Researcher: The target is the Knr4/Smi1-like domain-containing protein from Granulicella aggregans.

Target sequence: MSLLIASSRVSLPTQYLDLLRYSNGGEGPLALEPLWFALYSTSECIELFHSDSAVATSFPGFVFFGTNGGLEMIGFAITTDAPWRIVMLDPIAGTSSCVEIAPDISAFIRQIGVEG

Starting nanobody, numbered sequentially along its chain: QVKLEESGGGSVQTGGSLRLTCAASGRTSIIQATGWFRQAPGKEREFVSGINSNGGNTGYADSVKGRFTISRDNAKNTVDLQMNSLKPEDTAIYYCAAALFYLGEFKESDFFYWGQGTQVTVSS

Predicted complex (target, then binder):
């Protein structure tokens, strides 16, 4: 956890850090279609959050913490002040594919484990 | 944790064929791309072939194009490398690797999880 916090280029929300402490790399359903999520583990995030990683270089306005279980990545949209929206995007299609899935991390966490 | 296990390695004569299989287990839903890399004695590891998680994008090193075919079975969580027309230069340890993102290319530095490797030996 300390290395993840030190590696992050932004101050990570407390609710996200609590989720990682509870379930380090968990996955499950979300409330709306096509809603599955898979969290990156702490060690995976450390790799992804490095400032010189390919994903950080290609998407500087985003901090990705998981996937939808498929081709799309899920993360914070950090182009505005906190609290950040939770978004999903296809990294091949780029930022034009970005859709909001929750208004903040607390709202995202409330979707976890809820089936439609 | 993601675990990758290679199988299908062995010895074959020049012109022969082998099929390598990479079986993924554990948290496989975070895998965005799978690649095959190889390392001959005294050489640096090099890219051989790659495939993204839905199979829509494949890539091949120039040295294997037309001879090797990569394919994916999502129901079994396996990625296969069919190697035809094998040459002595193909002798190496072949590694399966998985990336957490795919940005349109298969760069070795993007691969996070690695298998133990399987030996392929092609005799003259």
């Amino acid at each position: 956890m300390s290395l993840l916090i030190a590696s992050s280029r932004v101050s990570l929300p407390t609710q996200y850090l609590d989720l990682l402490r509870y379930s380090n790399g968990g996955e499950g359903p979300l409330a709306l279609e096509p809603l599955w999520f898979a969290l990156y583990s702490t060690s995976e995030c450390i790799e992804l959050f490095h400032s010189d990683s390919a994903v950080a270089t290609s998407f500087p306005g985003f901090v990705f913490f998981g996937t939808n279980g498929g081709l799309e990545m899920i993360g914070f949209a950090i182009t505005t002040d906190a609290p950040w929206r939770i978004v999903m995007l296809d990294p091949i299609a780029g930022t034009s594919s970005c859709v909001e899935i929750a208004p903040d991390i607390s709202a995202f966490i409330r979707q976890i484990g809820v089936e439609g | 944790q993601v675990k990758l296990e290679e199988s299908g390695g062995g010895s074959v004569q020049t012109g022969g064929s082998l099929r390598l299989t990479c079986a993924a287990s554990g948290r496989t839903s975070i895998i965005q791309a799978t690649g095959w890399f190889r390392q001959a004695p005294g050489k640096e590891r090099e890219f051989v072939s790659g495939i993204n998680s839905n199979g829509g994008n494949t890539g091949y090193a120039d040295s294997v194009k037309g001879r090797f075919t990569i394919s994916r079975d999502n129901a079994k969580n396996t990625v296969d490398l069919q190697m035809n027309s094998l040459k002595p230069e193909d002798t190496a340890i072949y590694y399966c690797a998985a990336a957490l993102f795919y940005l349109g290319e298969f760069k070795e530095s993007d691969f996070f999880y690695w298998g133990q490797g399987t030996q392929v030996t092609v005799s003259s």

Modeller: Every structure and outcome here is predicted, and none rests on measurement.

Researcher: What does S109H do in the binder's CDR3?

Modeller: It is predicted to be neutral and is not kept. Serine only grazes target E47, and histidine finds no steady partner, so little seems to be at stake.

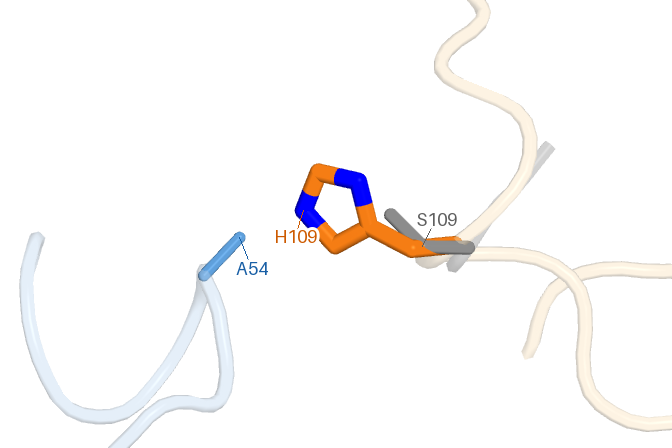
S109H near target A54, with the old side chain gray, the new one orange and the target blue. Dashes in these pictures mark polar contacts in a single prediction; some don't hold up in repeat predictions, and the text doesn't count them.

Researcher: And L103P, in the same loop?

Modeller: This variant ranks better and becomes the template for further substitutions. Proline gives up leucine's contact with target A54 and only brushes P91 and I92. However, binder F101 now reaches target S58, F59 and P91. Proline may reshape the loop to seat that ring, outweighing some contacts lost elsewhere.

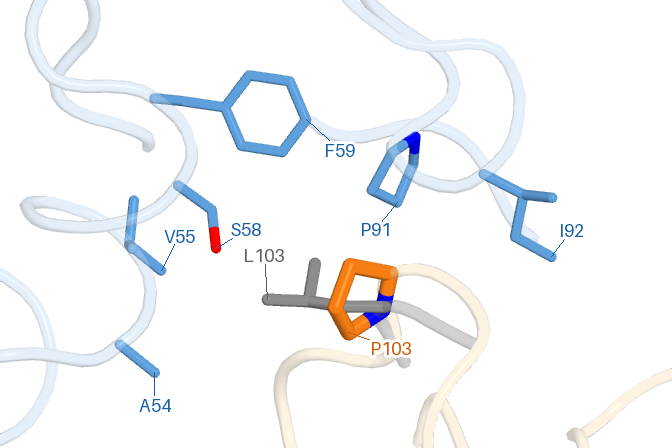
L103P with target A54, S58, F59, P91 and I92.

Researcher: What about S29R with I30T in CDR1?

Modeller: The pair is predicted to improve binding, and both join the template. Arginine replaces a hydrogen bond to target E27 with a salt bridge, touches G69 and bonds through its backbone to T67. Threonine retains contact with target Y40, adds A38 and hydrogen-bonds to E44, which loses its salt bridge to binder R27. Both suit these acidic neighbors, though their contributions cannot be separated.

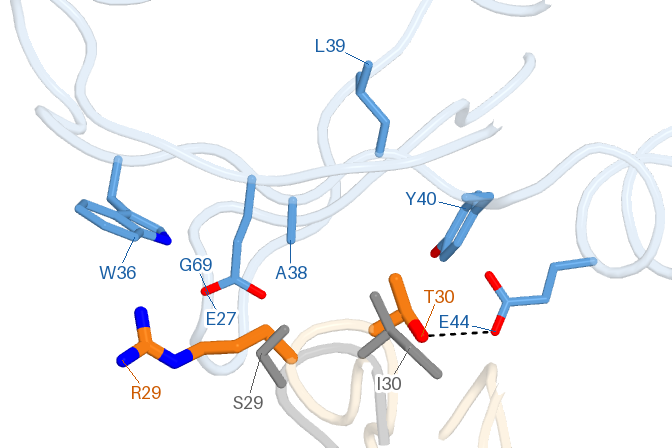
S29R and I30T with target E27, A38, Y40, E44 and G69.

Researcher: Suppose the reversions R29S and P103L accompany Q32L in CDR1?

Modeller: That ranks worse. The salt bridge to target E27 disappears, and binder F101 leaves target S58 and F59 for L48. Binder L32 trades a hydrogen bond to target G70's backbone for contact with T67. Undoing the earlier gains could account for the decline.

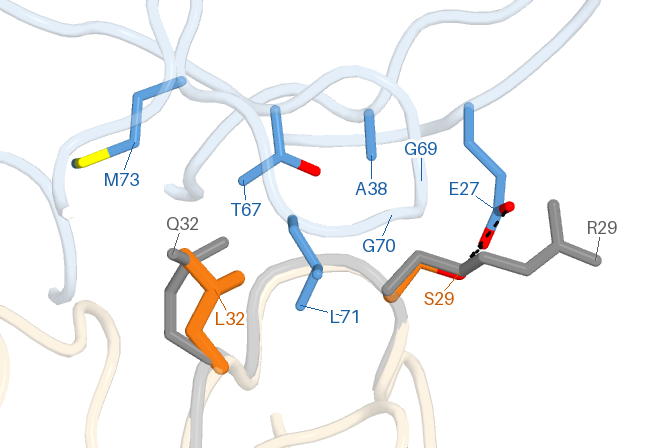
R29S and Q32L with target E27, T67, G69 and G70.

Researcher: How does N57P in CDR2 fare with F101W and F112Y in CDR3?

Modeller: It is computed to be unfavorable. Proline loses a faint contact with target I92, tryptophan meets the same residues as phenylalanine, and tyrosine hydrogen-bonds to target S43's backbone. These contacts do not explain the drop.

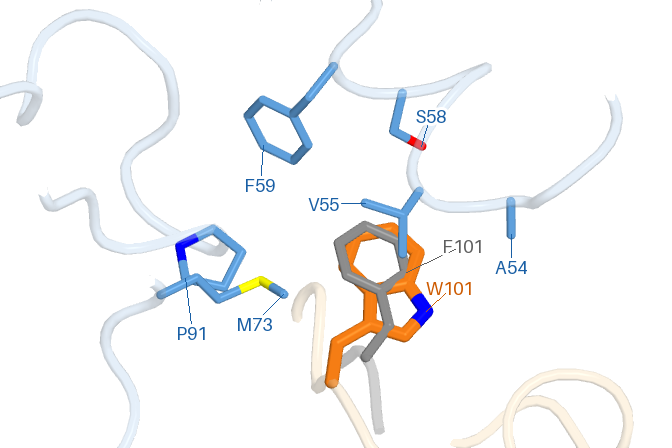
F101W with target A54, V55, S58, F59, M73 and P91.

Researcher: And S53T in CDR2 with D110Y in CDR3?

Modeller: The ranking is about the same, so the template stays. Threonine settles against target L71 and tyrosine against A54, firming up marginal contacts without evident benefit.

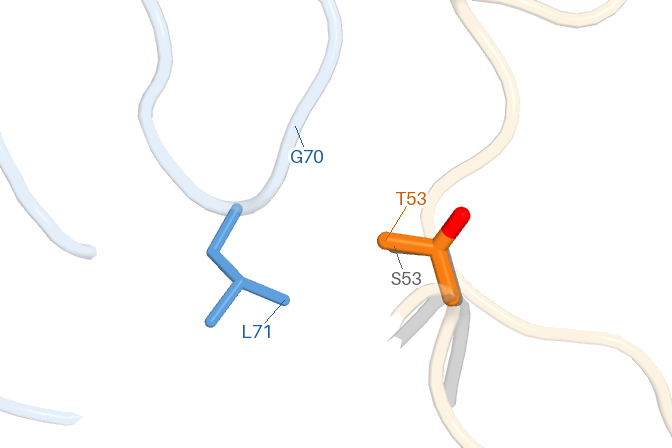
S53T beside target G70 and L71.

Researcher: What happens with T30R and, in CDR3, Y113I?

Modeller: They are predicted to impair binding greatly. Arginine bonds to the target backbone and forms a salt bridge with E27, but isoleucine makes no steady contact. Target E44 loses its hydrogen bonds from binder T30 and Y113, and a restored salt bridge from binder R27 apparently cannot compensate.

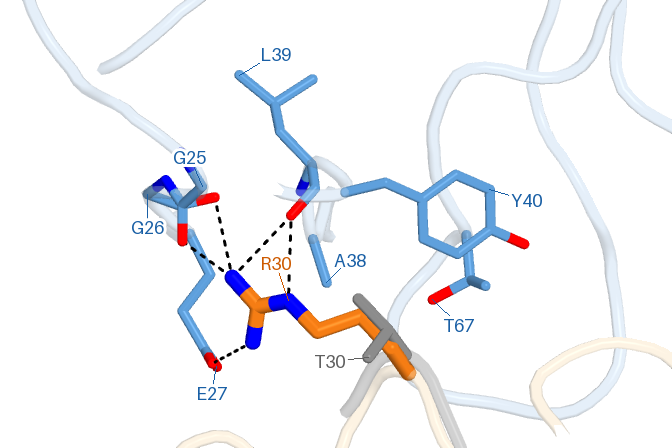
T30R with target G25, G26, E27, A38, L39 and Y40.

Researcher: What about R27Y in CDR1, with D110I and F112I?

Modeller: Together they are predicted to be neutral, and none is kept. Tyrosine bonds to the target backbone at G26 instead of N24. Binder I110 stays peripheral, while I112 retains only target E47. Binder T30's bond to target E44 also goes, so that bond seems dispensable here.

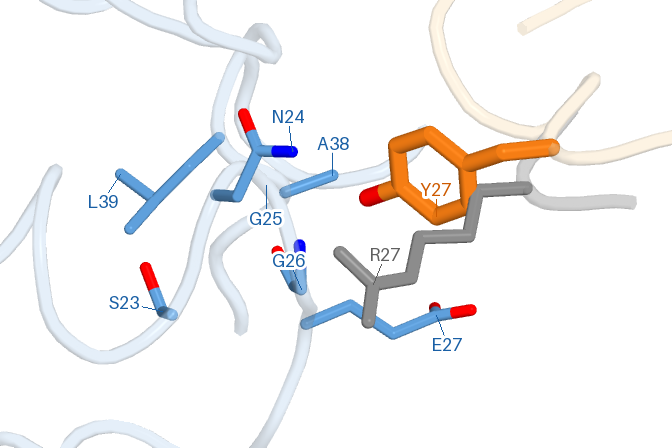
R27Y with target N24, G25 and G26.

Researcher: And R27K with the CDR3 substitutions L100F and F112Y?

Modeller: This variant ranks far worse. Lysine bonds to target G25's backbone, and phenylalanine adds Y40 to leucine's contacts with E44 and L48. However, binder Y112 keeps only target E47, and binder T30 loses its bond to target E44. The bulkier ring at 100 may displace its neighbors, but it is not tested alone.

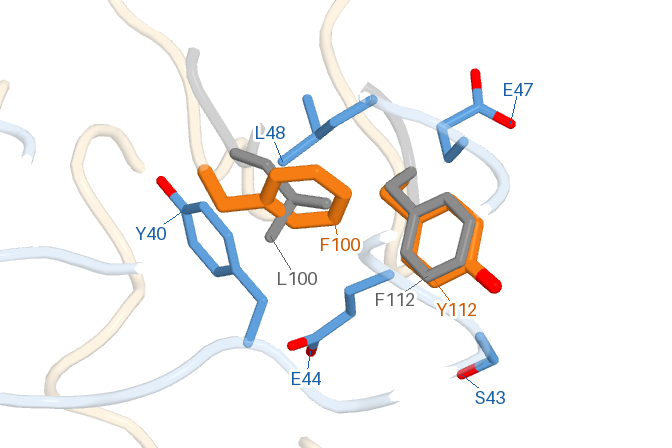
L100F and F112Y with target Y40, S43, E44, E47 and L48.

Researcher: What does N54M do in CDR2?

Modeller: It ranks level with the template and is set aside. Methionine rests against target L71 as asparagine does, so extra hydrophobicity here appears to add little.

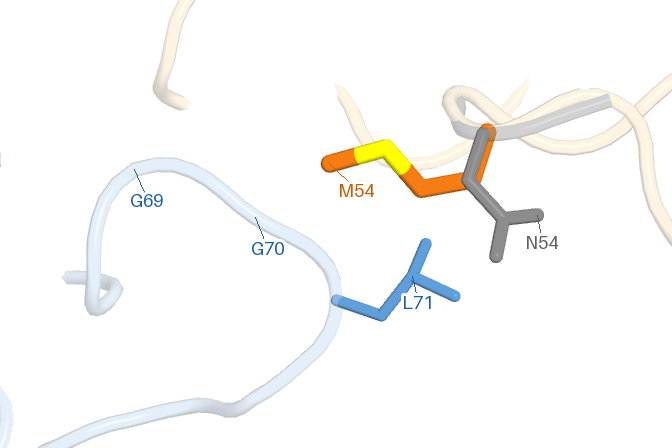
N54M near target G69, G70 and L71.

Researcher: How about R27L with Y113F?

Modeller: That is predicted to be strongly deleterious. Leucine lies along target G25 to E27 without arginine's bond to the backbone. Phenylalanine still touches target E44 but lacks the hydroxyl that bonds to it, and binder T30 and F112 lose their hold on that glutamate. Nonpolar contact seems a poor replacement for these hydrogen bonds.

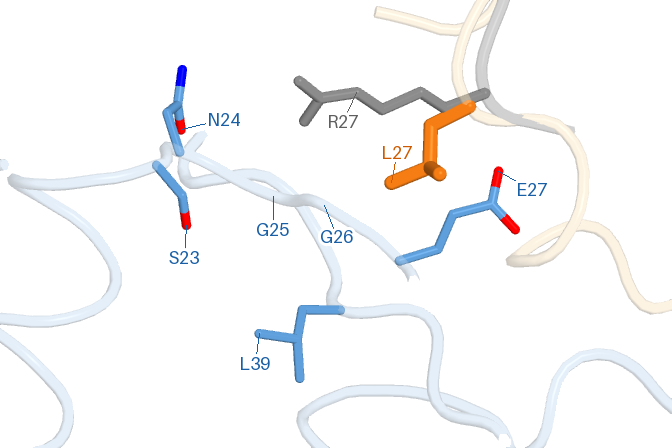
R27L with target N24, G25, G26 and E27.

Researcher: And R27Q with F101Y and G104A in CDR3?

Modeller: The combination is computed to be highly unfavorable. Glutamine still bonds to the target backbone, and alanine loses only a glancing contact with I92. Tyrosine gains target L48 but leaves S58, F59 and P91. Its hydroxyl may suit this largely nonpolar patch poorly, or the loop may need glycine's flexibility.

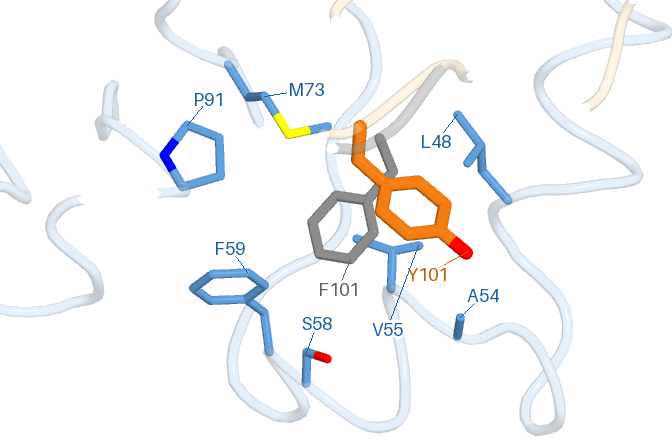
F101Y with target L48, S58, F59, M73 and P91.

Researcher: What of N52L and S53F in CDR2, plus F112S?

Modeller: They rank worse. Leucine stays marginal, and phenylalanine leans on target G70. Serine hydrogen-bonds to target E47 but cannot cover the helix at S43 and E44 as the ring does, a plausible cost.

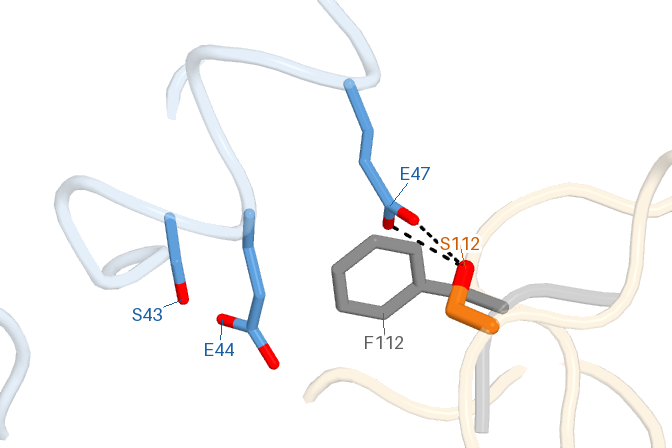
F112S with target S43, E44 and E47.

Researcher: What does T30F do alone?

Modeller: It is predicted to impair binding severely. The ring contacts target A38, L39 and Y40 but cannot hydrogen-bond to E44. Binder R27 switches partners, and binder R29 loses target T67 and G69, suggesting that bulk here displaces CDR1.

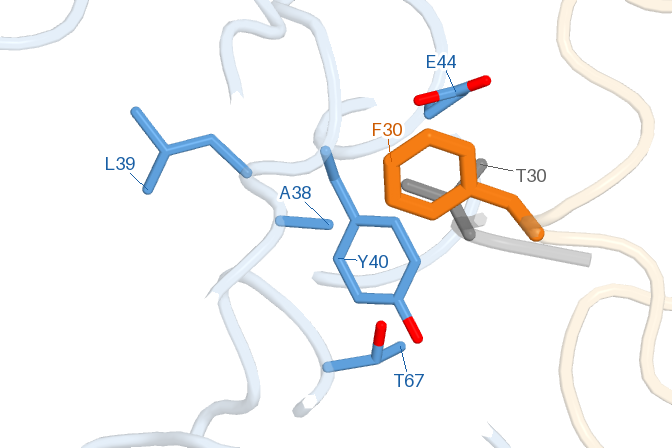
T30F with target A38, L39, Y40, E44 and T67.

Researcher: And R27T with F112S?

Modeller: That pair ranks far worse. Threonine loses arginine's hold on target N24 to G26, and serine only skims E47. Shortening both side chains probably weakens separate parts of the interface at once.

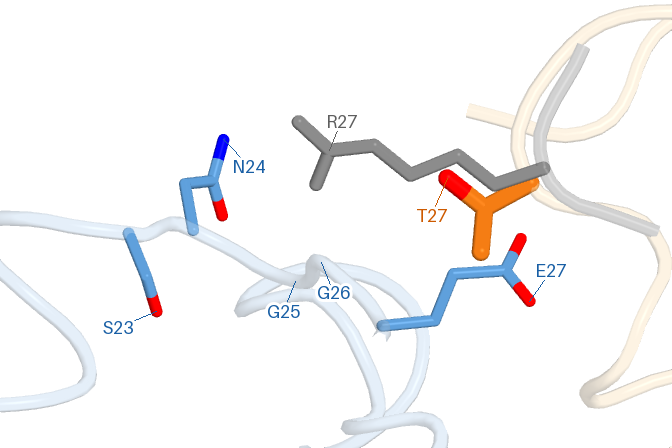
R27T beside target S23 to E27.

Researcher: How does Y102P in CDR3 fare?

Modeller: It is computed to be very unfavorable. Proline keeps tyrosine's contact with target I92 and adds P91, so the local contacts offer no explanation. Its constrained backbone might strain the loop beside binder F101.

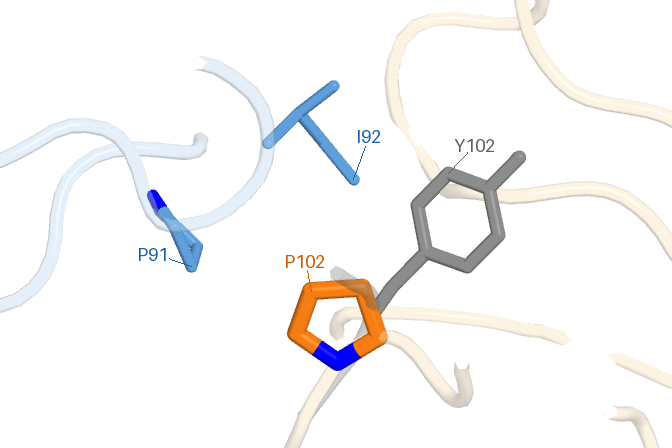
Y102P with target P91 and I92.

Researcher: What about S53E with G104D?

Modeller: The predicted effect is strongly deleterious. Glutamate makes closer contact with target L71, while aspartate, like glycine, hardly reaches I92. Neither explains the loss, though added negative charge against an acidic target, or replacing a flexible glycine, might.

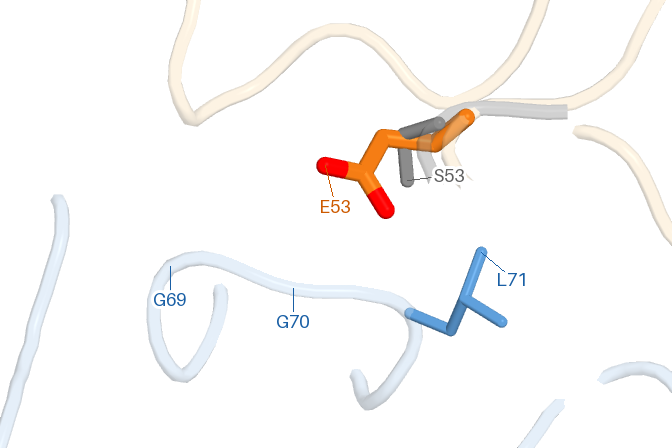
S53E near target G69, G70 and L71.

Researcher: And Q32L, Y102F and D110Y together?

Modeller: They are predicted to be beneficial and enter the template. Leucine exchanges the bond to target G70's backbone for hydrophobic contact with L71 and M73. Phenylalanine keeps target I92, and tyrosine rests on A54. Q32L also appears in a worse variant and D110Y in a neutral one, so context may matter, and no substitution earns sole credit.

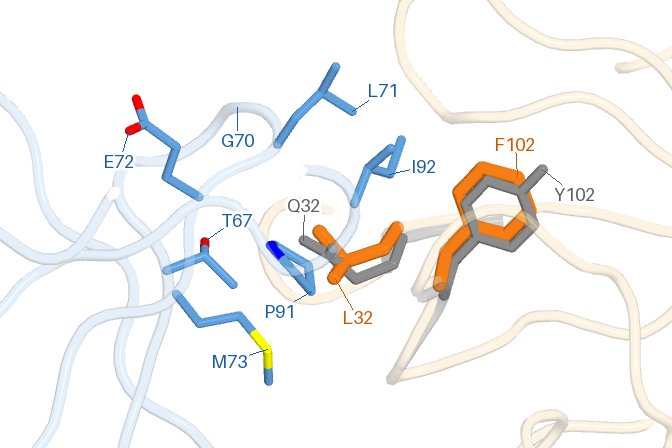
Q32L and Y102F with target G70, L71, M73 and I92.

Researcher: Which design ranks best overall?

Modeller: The one carrying S29R, I30T, Q32L, Y102F, L103P and D110Y. It ranks far better than the start, and its interface is confidently predicted.

Final sequence: QVKLEESGGGSVQTGGSLRLTCAASGRTRTILATGWFRQAPGKEREFVSGINSNGGNTGYADSVKGRFTISRDNAKNTVDLQMNSLKPEDTAIYYCAAALFFPGEFKESYFFYWGQGTQVTVSS

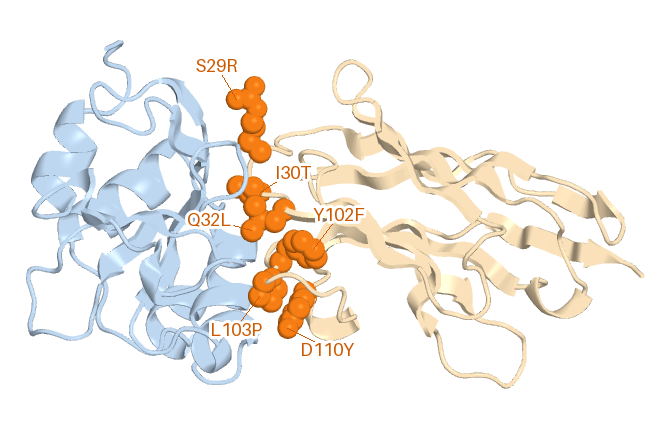
The final complex, with the target pale blue, the binder pale orange and side chains that differ from the start as orange spheres.

Researcher: What does this target want from a binder?

Modeller: The predictions favor polar partners for its glutamates: binder R29 for target E27, and a small T30 and hydroxyl-bearing Y113 for target E44. At binder position 27, they favor a hydrogen-bond donor that reaches the target backbone, with tyrosine tolerated in one combination.

Elsewhere they favor nonpolar contact. Binder F101, apparently positioned by P103, fits the patch around target V55, F59, M73 and P91. Binder L32 covers target L71 and M73, binder F102 and Y110 meet target I92 and A54, and binder L100 and F112 line the target helix bearing E44.

They disfavor a bulky ring at binder position 30 and proline at 102. Less certainly, because these changes come in combinations, they also disfavor enlarging L100 or F101, replacing G104 or Y113, and shrinking F112 to serine.